Q: What chemical problem does this site pose? The target is an AMP-binding enzyme C-terminal domain-containing protein from rosids, and the binder is an 80-residue minibinder.

Target sequence: MQVPPAELEHLLHTNPEIDDVAVVPYPDEEAGQIPMAFVVRKPGSNITAAQVMEFVAEQVSPYKKIRRVSFINSIPKSPSGKILRRELVAYALSNGSSKL

Starting binder: SKEEIARRLIETARQIFPLAGSKDVKEKVGNFIMMIMRRFGRAYKAGDLKRARRYLRILENLLVIMERDHKEDEADAANQ

Predicted structure:
């Protein structure tokens, strides 16, 4: 089942604790791909990964649930404003490899 | 066969690398592939084909992700 990044990004942007977000597919042995969110918190927010995942889980079908969350200072974008998803995937691979 | 799994792993890794794009992405993806190949080698030598195939599936799924993103980049460039 493929991940719909734009839908999940749109939903997460409605959360008042979130300043910016990008959703990328992350490789998973069993599911093939799982949705992973990169979240920029609003100044002063203490929102946790669990709270981000719960916020989404309450509003989407089970296969659309965010399965990983990483907090970052800014979403990397091209000069035209396109989210640089390969950079985010690469970053996730560097930080998540210990669990394999 | 375990030889077939190894061949597919190497070929999959070879296909991923040119899709990375930037130097930073190539470095991070390359490090990940090296780590997966090292863990695959240990599983392969131990005869743990279930784990070896798990590592192959991880790289195959990464290839799908990278190919899709690359295909989207080509489509965007065609619209420029």
């Amino acid at each position: 089942m493929q991940v719909p990044p734009a839908e999940l990004e749109h939903l997460l942007h409605t959360n008042p604790e979130i300043d910016d977000v990008a959703v990328v597919p992350y490789p998973d042995e069993e599911a093939g791909q799982i949705p992973m969110a990169f979240v920029v918190r609003k100044p002063g927010s203490n929102i946790t990964a669990a709270q981000v995942m719960e916020f989404v889980a309450e509003q989407v079908s089970p296969y659309k649930k965010i399965r990983r969350v990483s907090f970052i200072n800014s979403i990397p974008k091209s000069p035209s404003g396109k989210i640089l998803r390969r950079e985010l995937v690469a970053y996730a691979l560097s930080n998540g490899s210990s669990k394999l | 066969s375990k030889e077939e799994i190894a061949r597919r792993l190497i070929e999959t890794a070879r296909q991923i690398f040119p899709l990375a794009g930037s130097k930073d992405v190539k470095e991070k993806v390359g490090n990940f592939i090296m780590m997966i190949m090292r863990r695959f080698g240990r599983a392969y030598k131990a005869g743990d084909l279930k784990r070896a195939r798990r590592y192959l599936r991880i790289l195959e799924n990464l290839l799908v992700i990278m190919e899709r993103d690359h295909k989207e980049d080509e489509a965007d460039a065609a619209n420029q």

A: The binder must cover greasy patches while accommodating the charges around them. A target helix presents A90 and L93, a nearby strand presents P25 and P27, and among them lie basic K82 and R86 and acidic E29 and E87. The binder meets this surface mainly with its second and third helices. All structures and effects here are computed predictions for that interface, not measurements.

Q: Can a candidate with binder mutations F to M at position 32 and R to I at position 68 out-bind the start?

A: No, it is predicted to fall far short. Binder F32, on helix 2, rests against target L93, S97 and L100, while R68, on helix 3, hydrogen-bonds to target Q2 and Q33. The candidate cannot be placed reliably, so its contacts cannot show which mutation matters.

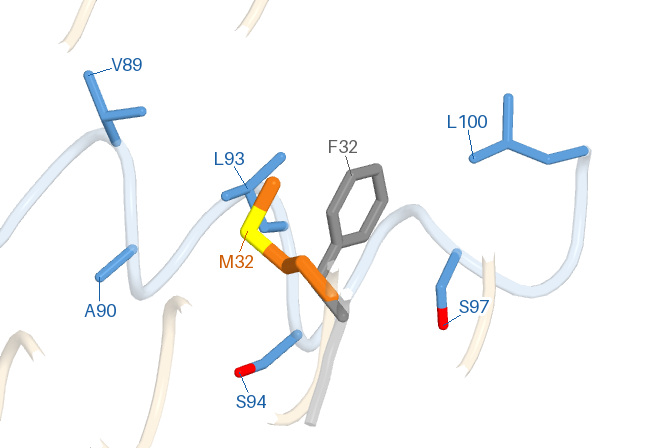
F to M at position 32, overlaid on the earlier pose near target L93, S97 and L100, with the old side chain gray, the new orange and the target blue. The close-ups each come from a single predicted structure, whose polar contacts are dashed; the description keeps to bonds found in a majority of the models.

Q: What would you expect from V to I at position 25 with K to E at position 28?

A: Much weaker predicted binding. On helix 2, I25 keeps valine's contact with target E87 but loses A90, and E28 only grazes the A90 that lysine covered. Uncovering that small nonpolar patch may be costly.

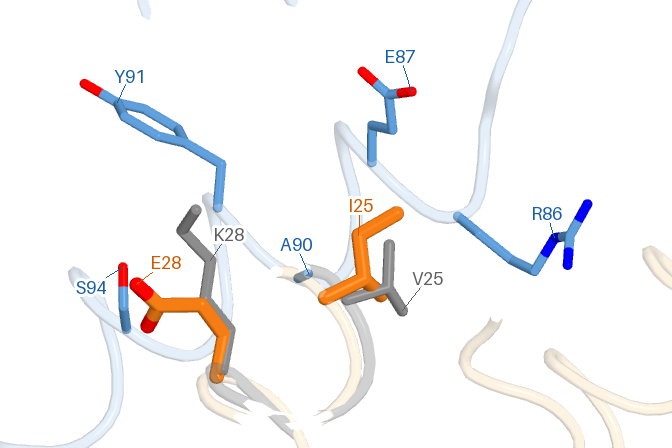
V to I at position 25 and K to E at position 28, near target E87, A90 and S94.

Q: I'm tempted to drop K to L at position 28 with R to N at position 54. Would I miss a better binder?

A: No, predicted binding declines sharply. L28 keeps target A90 and adds Y91, but on helix 3, N54 replaces arginine's salt bridge to target E29 with a hydrogen bond. The lost charge pairing is a plausible cause, though neither mutation is isolated.

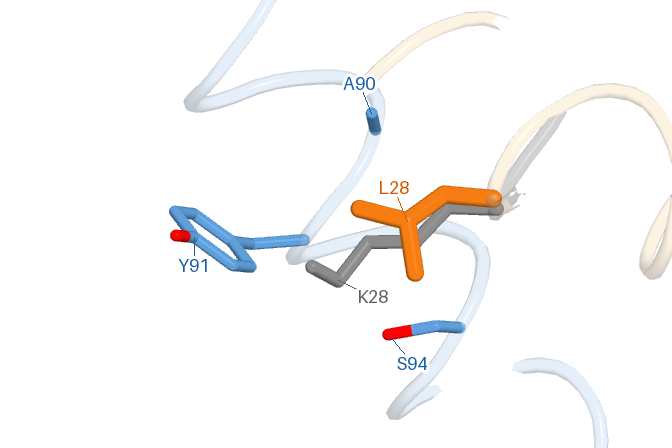
K to L at position 28, near target A90, Y91 and S94.

Q: Does K to H at position 28 with L to A at position 62 improve, impair or maintain binding?

A: The prediction is that it impairs it. H28 keeps target A90, reaches Y91 and hydrogen-bonds to S94. On helix 3, however, leucine spans target P27 and L93, whereas A62 reaches only P27. Binder F32 also loses target S97 and L100, so thinner nonpolar packing may outweigh the gains.

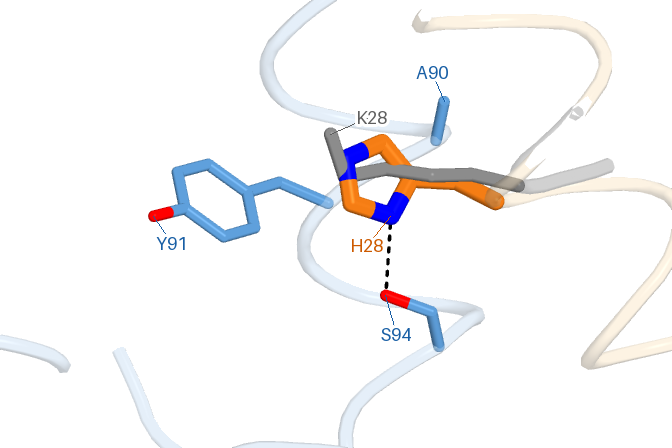
K to H at position 28, near target A90, Y91 and S94.

Q: Is it correct that N to F at position 61 with R to K at position 68 outperforms the running best?

A: No, it is predicted to underperform badly. Binder N61, on helix 3, touches target P27 and hydrogen-bonds to the backbone of D28 and G32. Phenylalanine cannot make those bonds, and lysine is shorter than R68, but without a dependable pose the cause stays open.

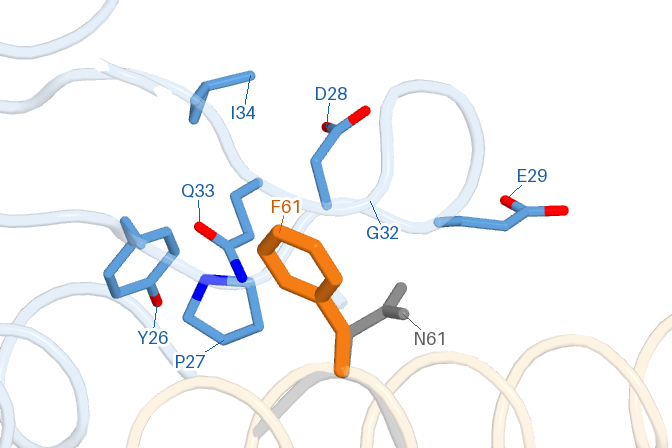
N to F at position 61, overlaid on the earlier pose near target P27, D28 and G32.

Q: Is the effect of Y to F at position 55 with D to W at position 76 positive, negative or null?

A: About null, as modelled. Both sit on helix 3. F55 loses tyrosine's faint touch on target L100, and W76 lies against target K82 where aspartate formed a salt bridge. Packing may substitute for charge pairing here.

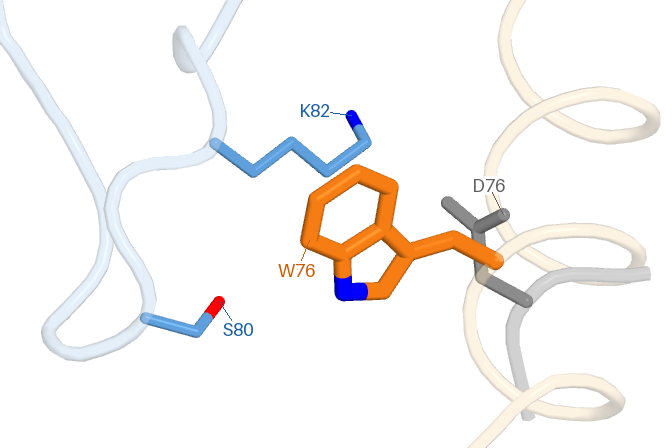
D to W at position 76, near target S80 and K82.

Q: Can K to H at position 28 with N to R at position 61 beat the running best?

A: No, it falls far short in the prediction. No trustworthy pose remains to compare with lysine's contact at target A90 or asparagine's backbone bonds. H28 docked in another candidate, which casts some suspicion on R61.

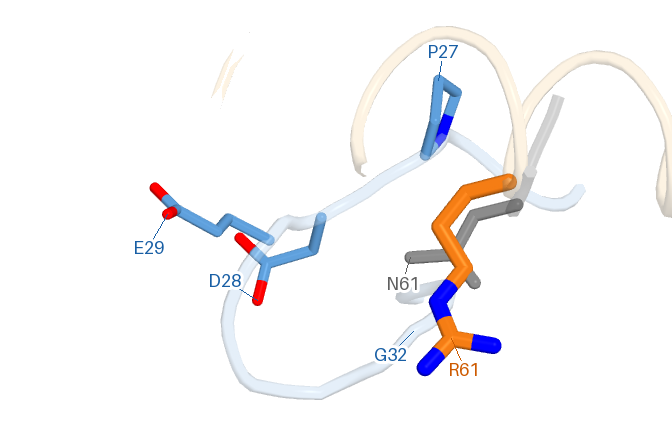
N to R at position 61, near target P27, D28, E29 and G32.

Q: What should F to A at position 32 with V to L at position 64 do?

A: Weaken predicted binding greatly. A32 keeps target L93 but no longer reaches S97 or L100, and L64, on helix 3, loses valine's marginal touch on target Q33. Removing the ring probably leaves a nonpolar patch poorly covered.

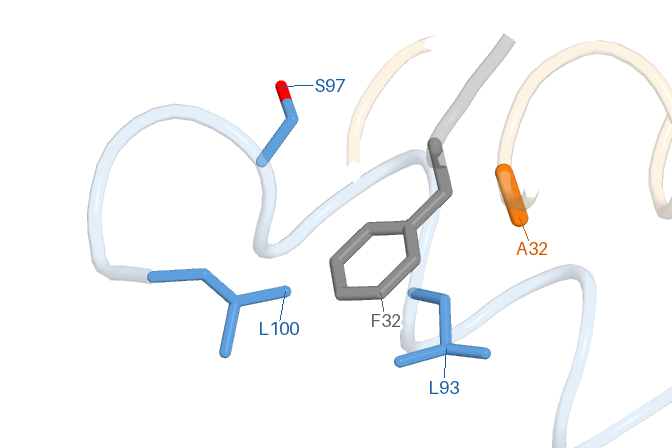
F to A at position 32, near target L93, S97 and L100.

Q: Would dropping A to Y at position 43 with D to Y at position 69 mean missing a better binder?

A: Yes, it is predicted to bind better and becomes the running best, carrying both mutations forward. Position 43, on helix 2, makes no lasting target contact either way. On helix 3, Y69 gives up aspartate's salt bridge to target R86 but lies against P25, R85, R86 and V89, and binder I65 also gains V89. Broader packing is the likely benefit, although Y43 could contribute indirectly.

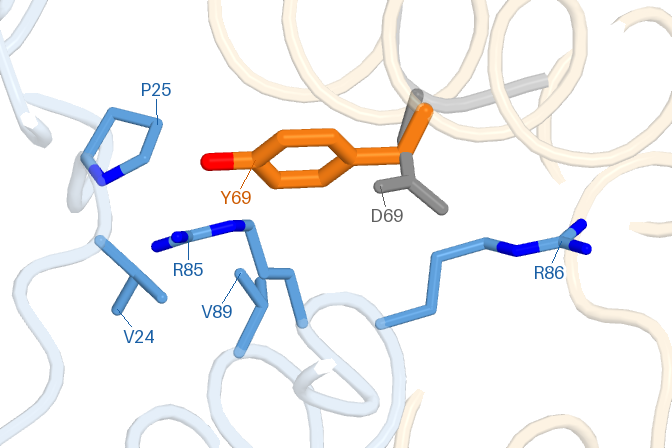
D to Y at position 69, near target P25, R85, R86 and V89.

Q: What is your estimate for E to R at position 27 with K to A at position 71?

A: Predicted binding is maintained, and the running best stays. Neither binder position, on helices 2 and 3 respectively, engages the target before or after.

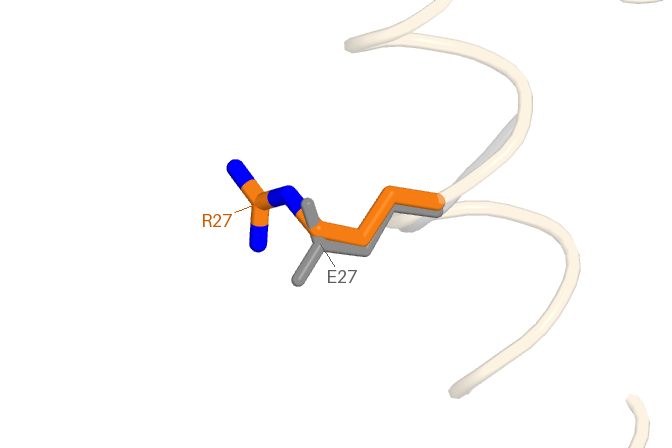
E to R at position 27, with no target residue close enough to draw.

Q: Does E to R at position 27 with M to L at position 37 outperform the running best?

A: No, the two are computed to be on par. These helix 2 residues stay clear of the target, which probably explains why even a charge reversal passes unnoticed.

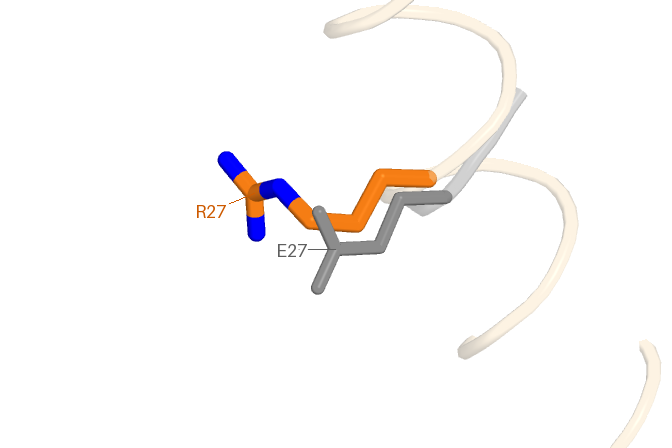
E to R at position 27, with no target residue nearby.

Q: How do I to M at position 5 and Q to R at position 15 affect affinity?

A: The predicted effect is roughly null. Both lie on helix 1, and neither the old nor the new side chains hold on to the target.

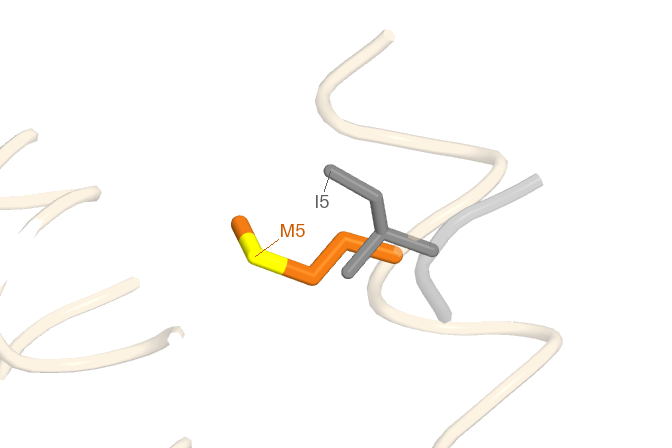
I to M at position 5, with no target residue in range.

Q: Can V to Y at position 25 with R to Y at position 68 out-bind the running best?

A: No, it is expected to fall short. Y25 touches target E87 and A90 just as valine does, while Y68 loses arginine's now faint contacts with target Q2, P25 and Q33. These small differences do not clearly explain the decline.

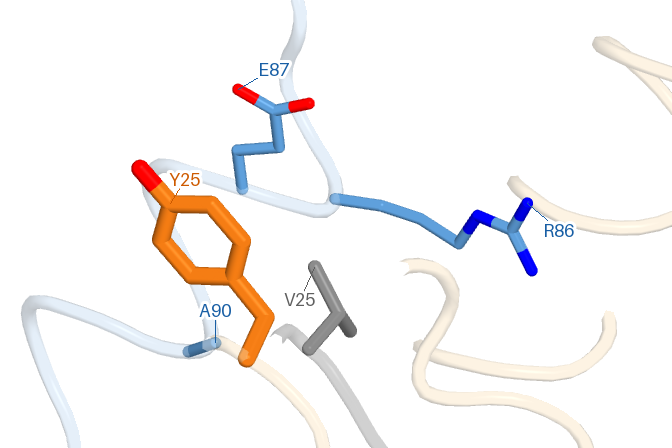
V to Y at position 25, near target R86, E87 and A90.

Q: What would you expect from V to S at position 25 with E to G at position 27?

A: Little change in predicted binding. S25 trades valine's packing against target E87 and A90 for a hydrogen bond to E87, and binder S22 also bonds to E87. Those polar contacts may compensate. Position 27 remains out of contact.

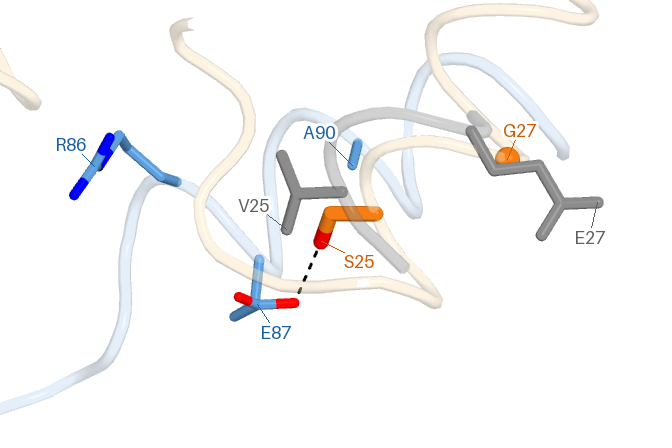
V to S at position 25 and E to G at position 27, near target R86, E87 and A90.

Q: If I drop K to E at position 28 with D to E at position 73, do I miss a better binder?

A: No, modelled binding declines steeply. In the running best, K28 lies along target A90, Y91 and S94, whereas E28 keeps only A90. On helix 3, aspartate bridges target K82 and R86, but the longer E73 pairs only with R86. Either loss could matter, and the second shows that keeping a charge need not preserve its partners.

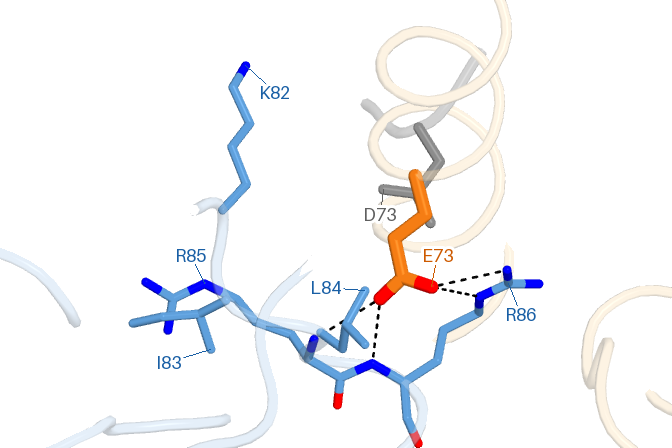
D to E at position 73, near target K82 and R86.

Q: Does L to Y at position 62 with R to N at position 68 improve, impair or maintain binding?

A: It greatly impairs predicted binding. Y62 keeps target P27 and L93 and adds V89, while N68 retains only a slight touch on Q33. Elsewhere, binder V25 loses target A90 and binder N61 loses target P27, so the larger ring may push the surfaces out of register.

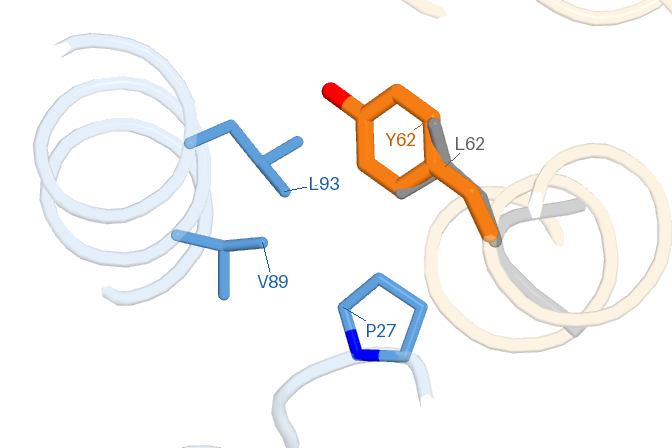
L to Y at position 62, near target P27, V89 and L93.

Q: Is it correct that V to A at position 29 with I to V at position 65 outperforms the running best?

A: No, it is predicted to underperform. Binder V29, on helix 2, merely brushes target A90 and L93, and alanine brushes only L93. On helix 3, I65 covers target P25, Y26, P27, Q33 and V89, but valine keeps just P25 and Q33. Isoleucine's extra carbon seems useful for reaching across this patch.

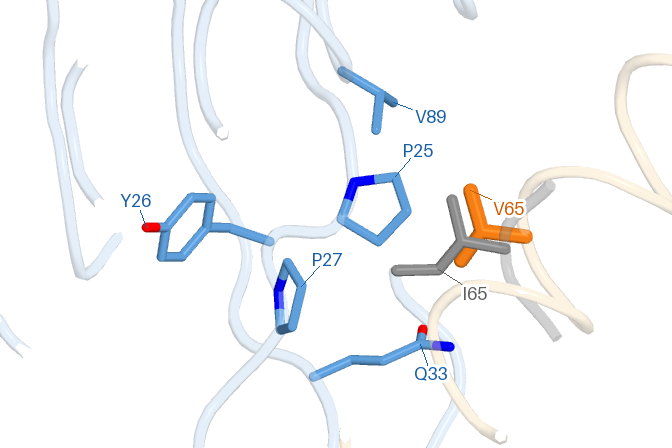
I to V at position 65, near target P25, Y26, P27, Q33 and V89.

Q: Is the effect of N to Y at position 61 with Y to L at position 69 positive, negative or null?

A: Positive in the prediction, and both mutations enter the new running best. Y61 gives up target P27 and the backbone hydrogen bonds to lie against E29 and G32. L69 keeps target R85 and R86 but loses P25 and V89. The contacts do not readily explain the gain, though evidently an aromatic ring can fit at position 61.

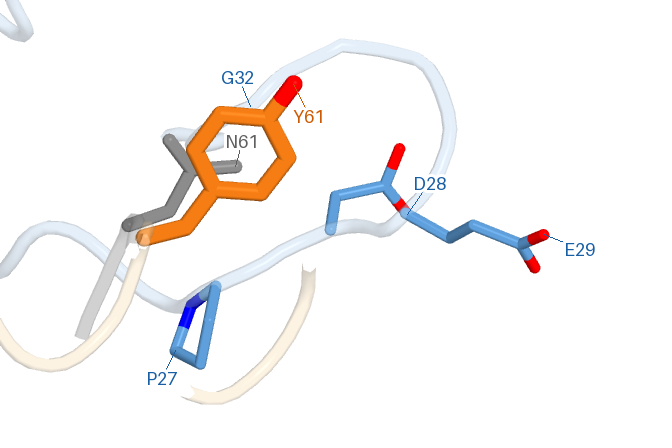
N to Y at position 61, near target P27, D28, E29 and G32.

Q: Can Y to N at position 61 with R to V at position 68 beat the running best?

A: No, it is a predicted tie, so Y61 and R68 stay. N61 leaves target E29 and recovers P27 and the backbone bonds to D28 and G32, while V68 loses arginine's hydrogen bond to Q33. Neither Y61 nor R68 looks essential, although opposing effects could cancel.

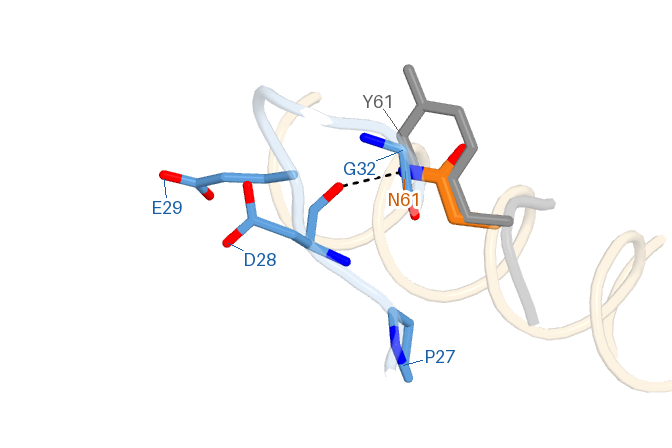
Y to N at position 61, near target P27, D28, E29 and G32.

Q: Which design is best overall?

A: The one carrying A to Y at position 43, N to Y at position 61 and D to L at position 69. It is predicted to bind far better than the start, with a confidently modelled interface.

Final binder: SKEEIARRLIETARQIFPLAGSKDVKEKVGNFIMMIMRRFGRYYKAGDLKRARRYLRILEYLLVIMERLHKEDEADAANQ

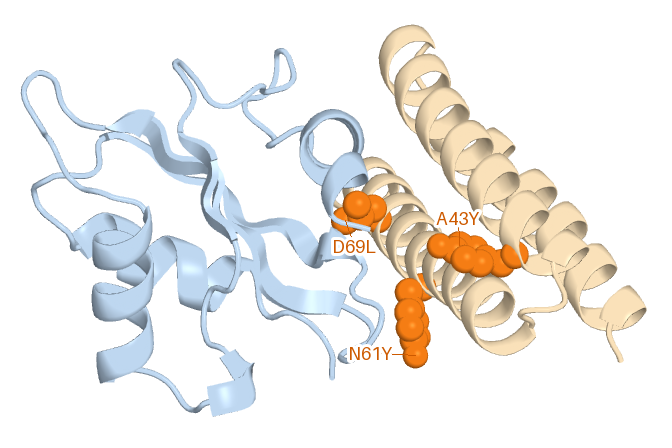
The whole final complex, with the target pale blue, the binder pale orange and side chains that differ from the start as orange spheres.

Q: What does this target want from a binder?

A: With every mutation made in a pair, the lessons are inferences. The predictions favor a well-fitted nonpolar centre: binder F32 against target L93 and L100, binder L62 against target L93, and binder I65 over target P25, Y26 and P27. At position 69 they favor leucine or tyrosine over aspartate, lying along target R85 and R86.

Around that centre, they favor keeping binder K28 over target A90, binder R54 paired with target E29, and binder D73 between target K82 and R86. Position 61 accepts tyrosine or asparagine, position 25 valine or serine, and position 76 aspartate or tryptophan.

They disfavor shrinking positions 32, 62 or 65, putting tyrosine at 62 and placing glutamate at 28, and they offer little reward for changing positions such as 5, 15 and 27 that lie away from the target.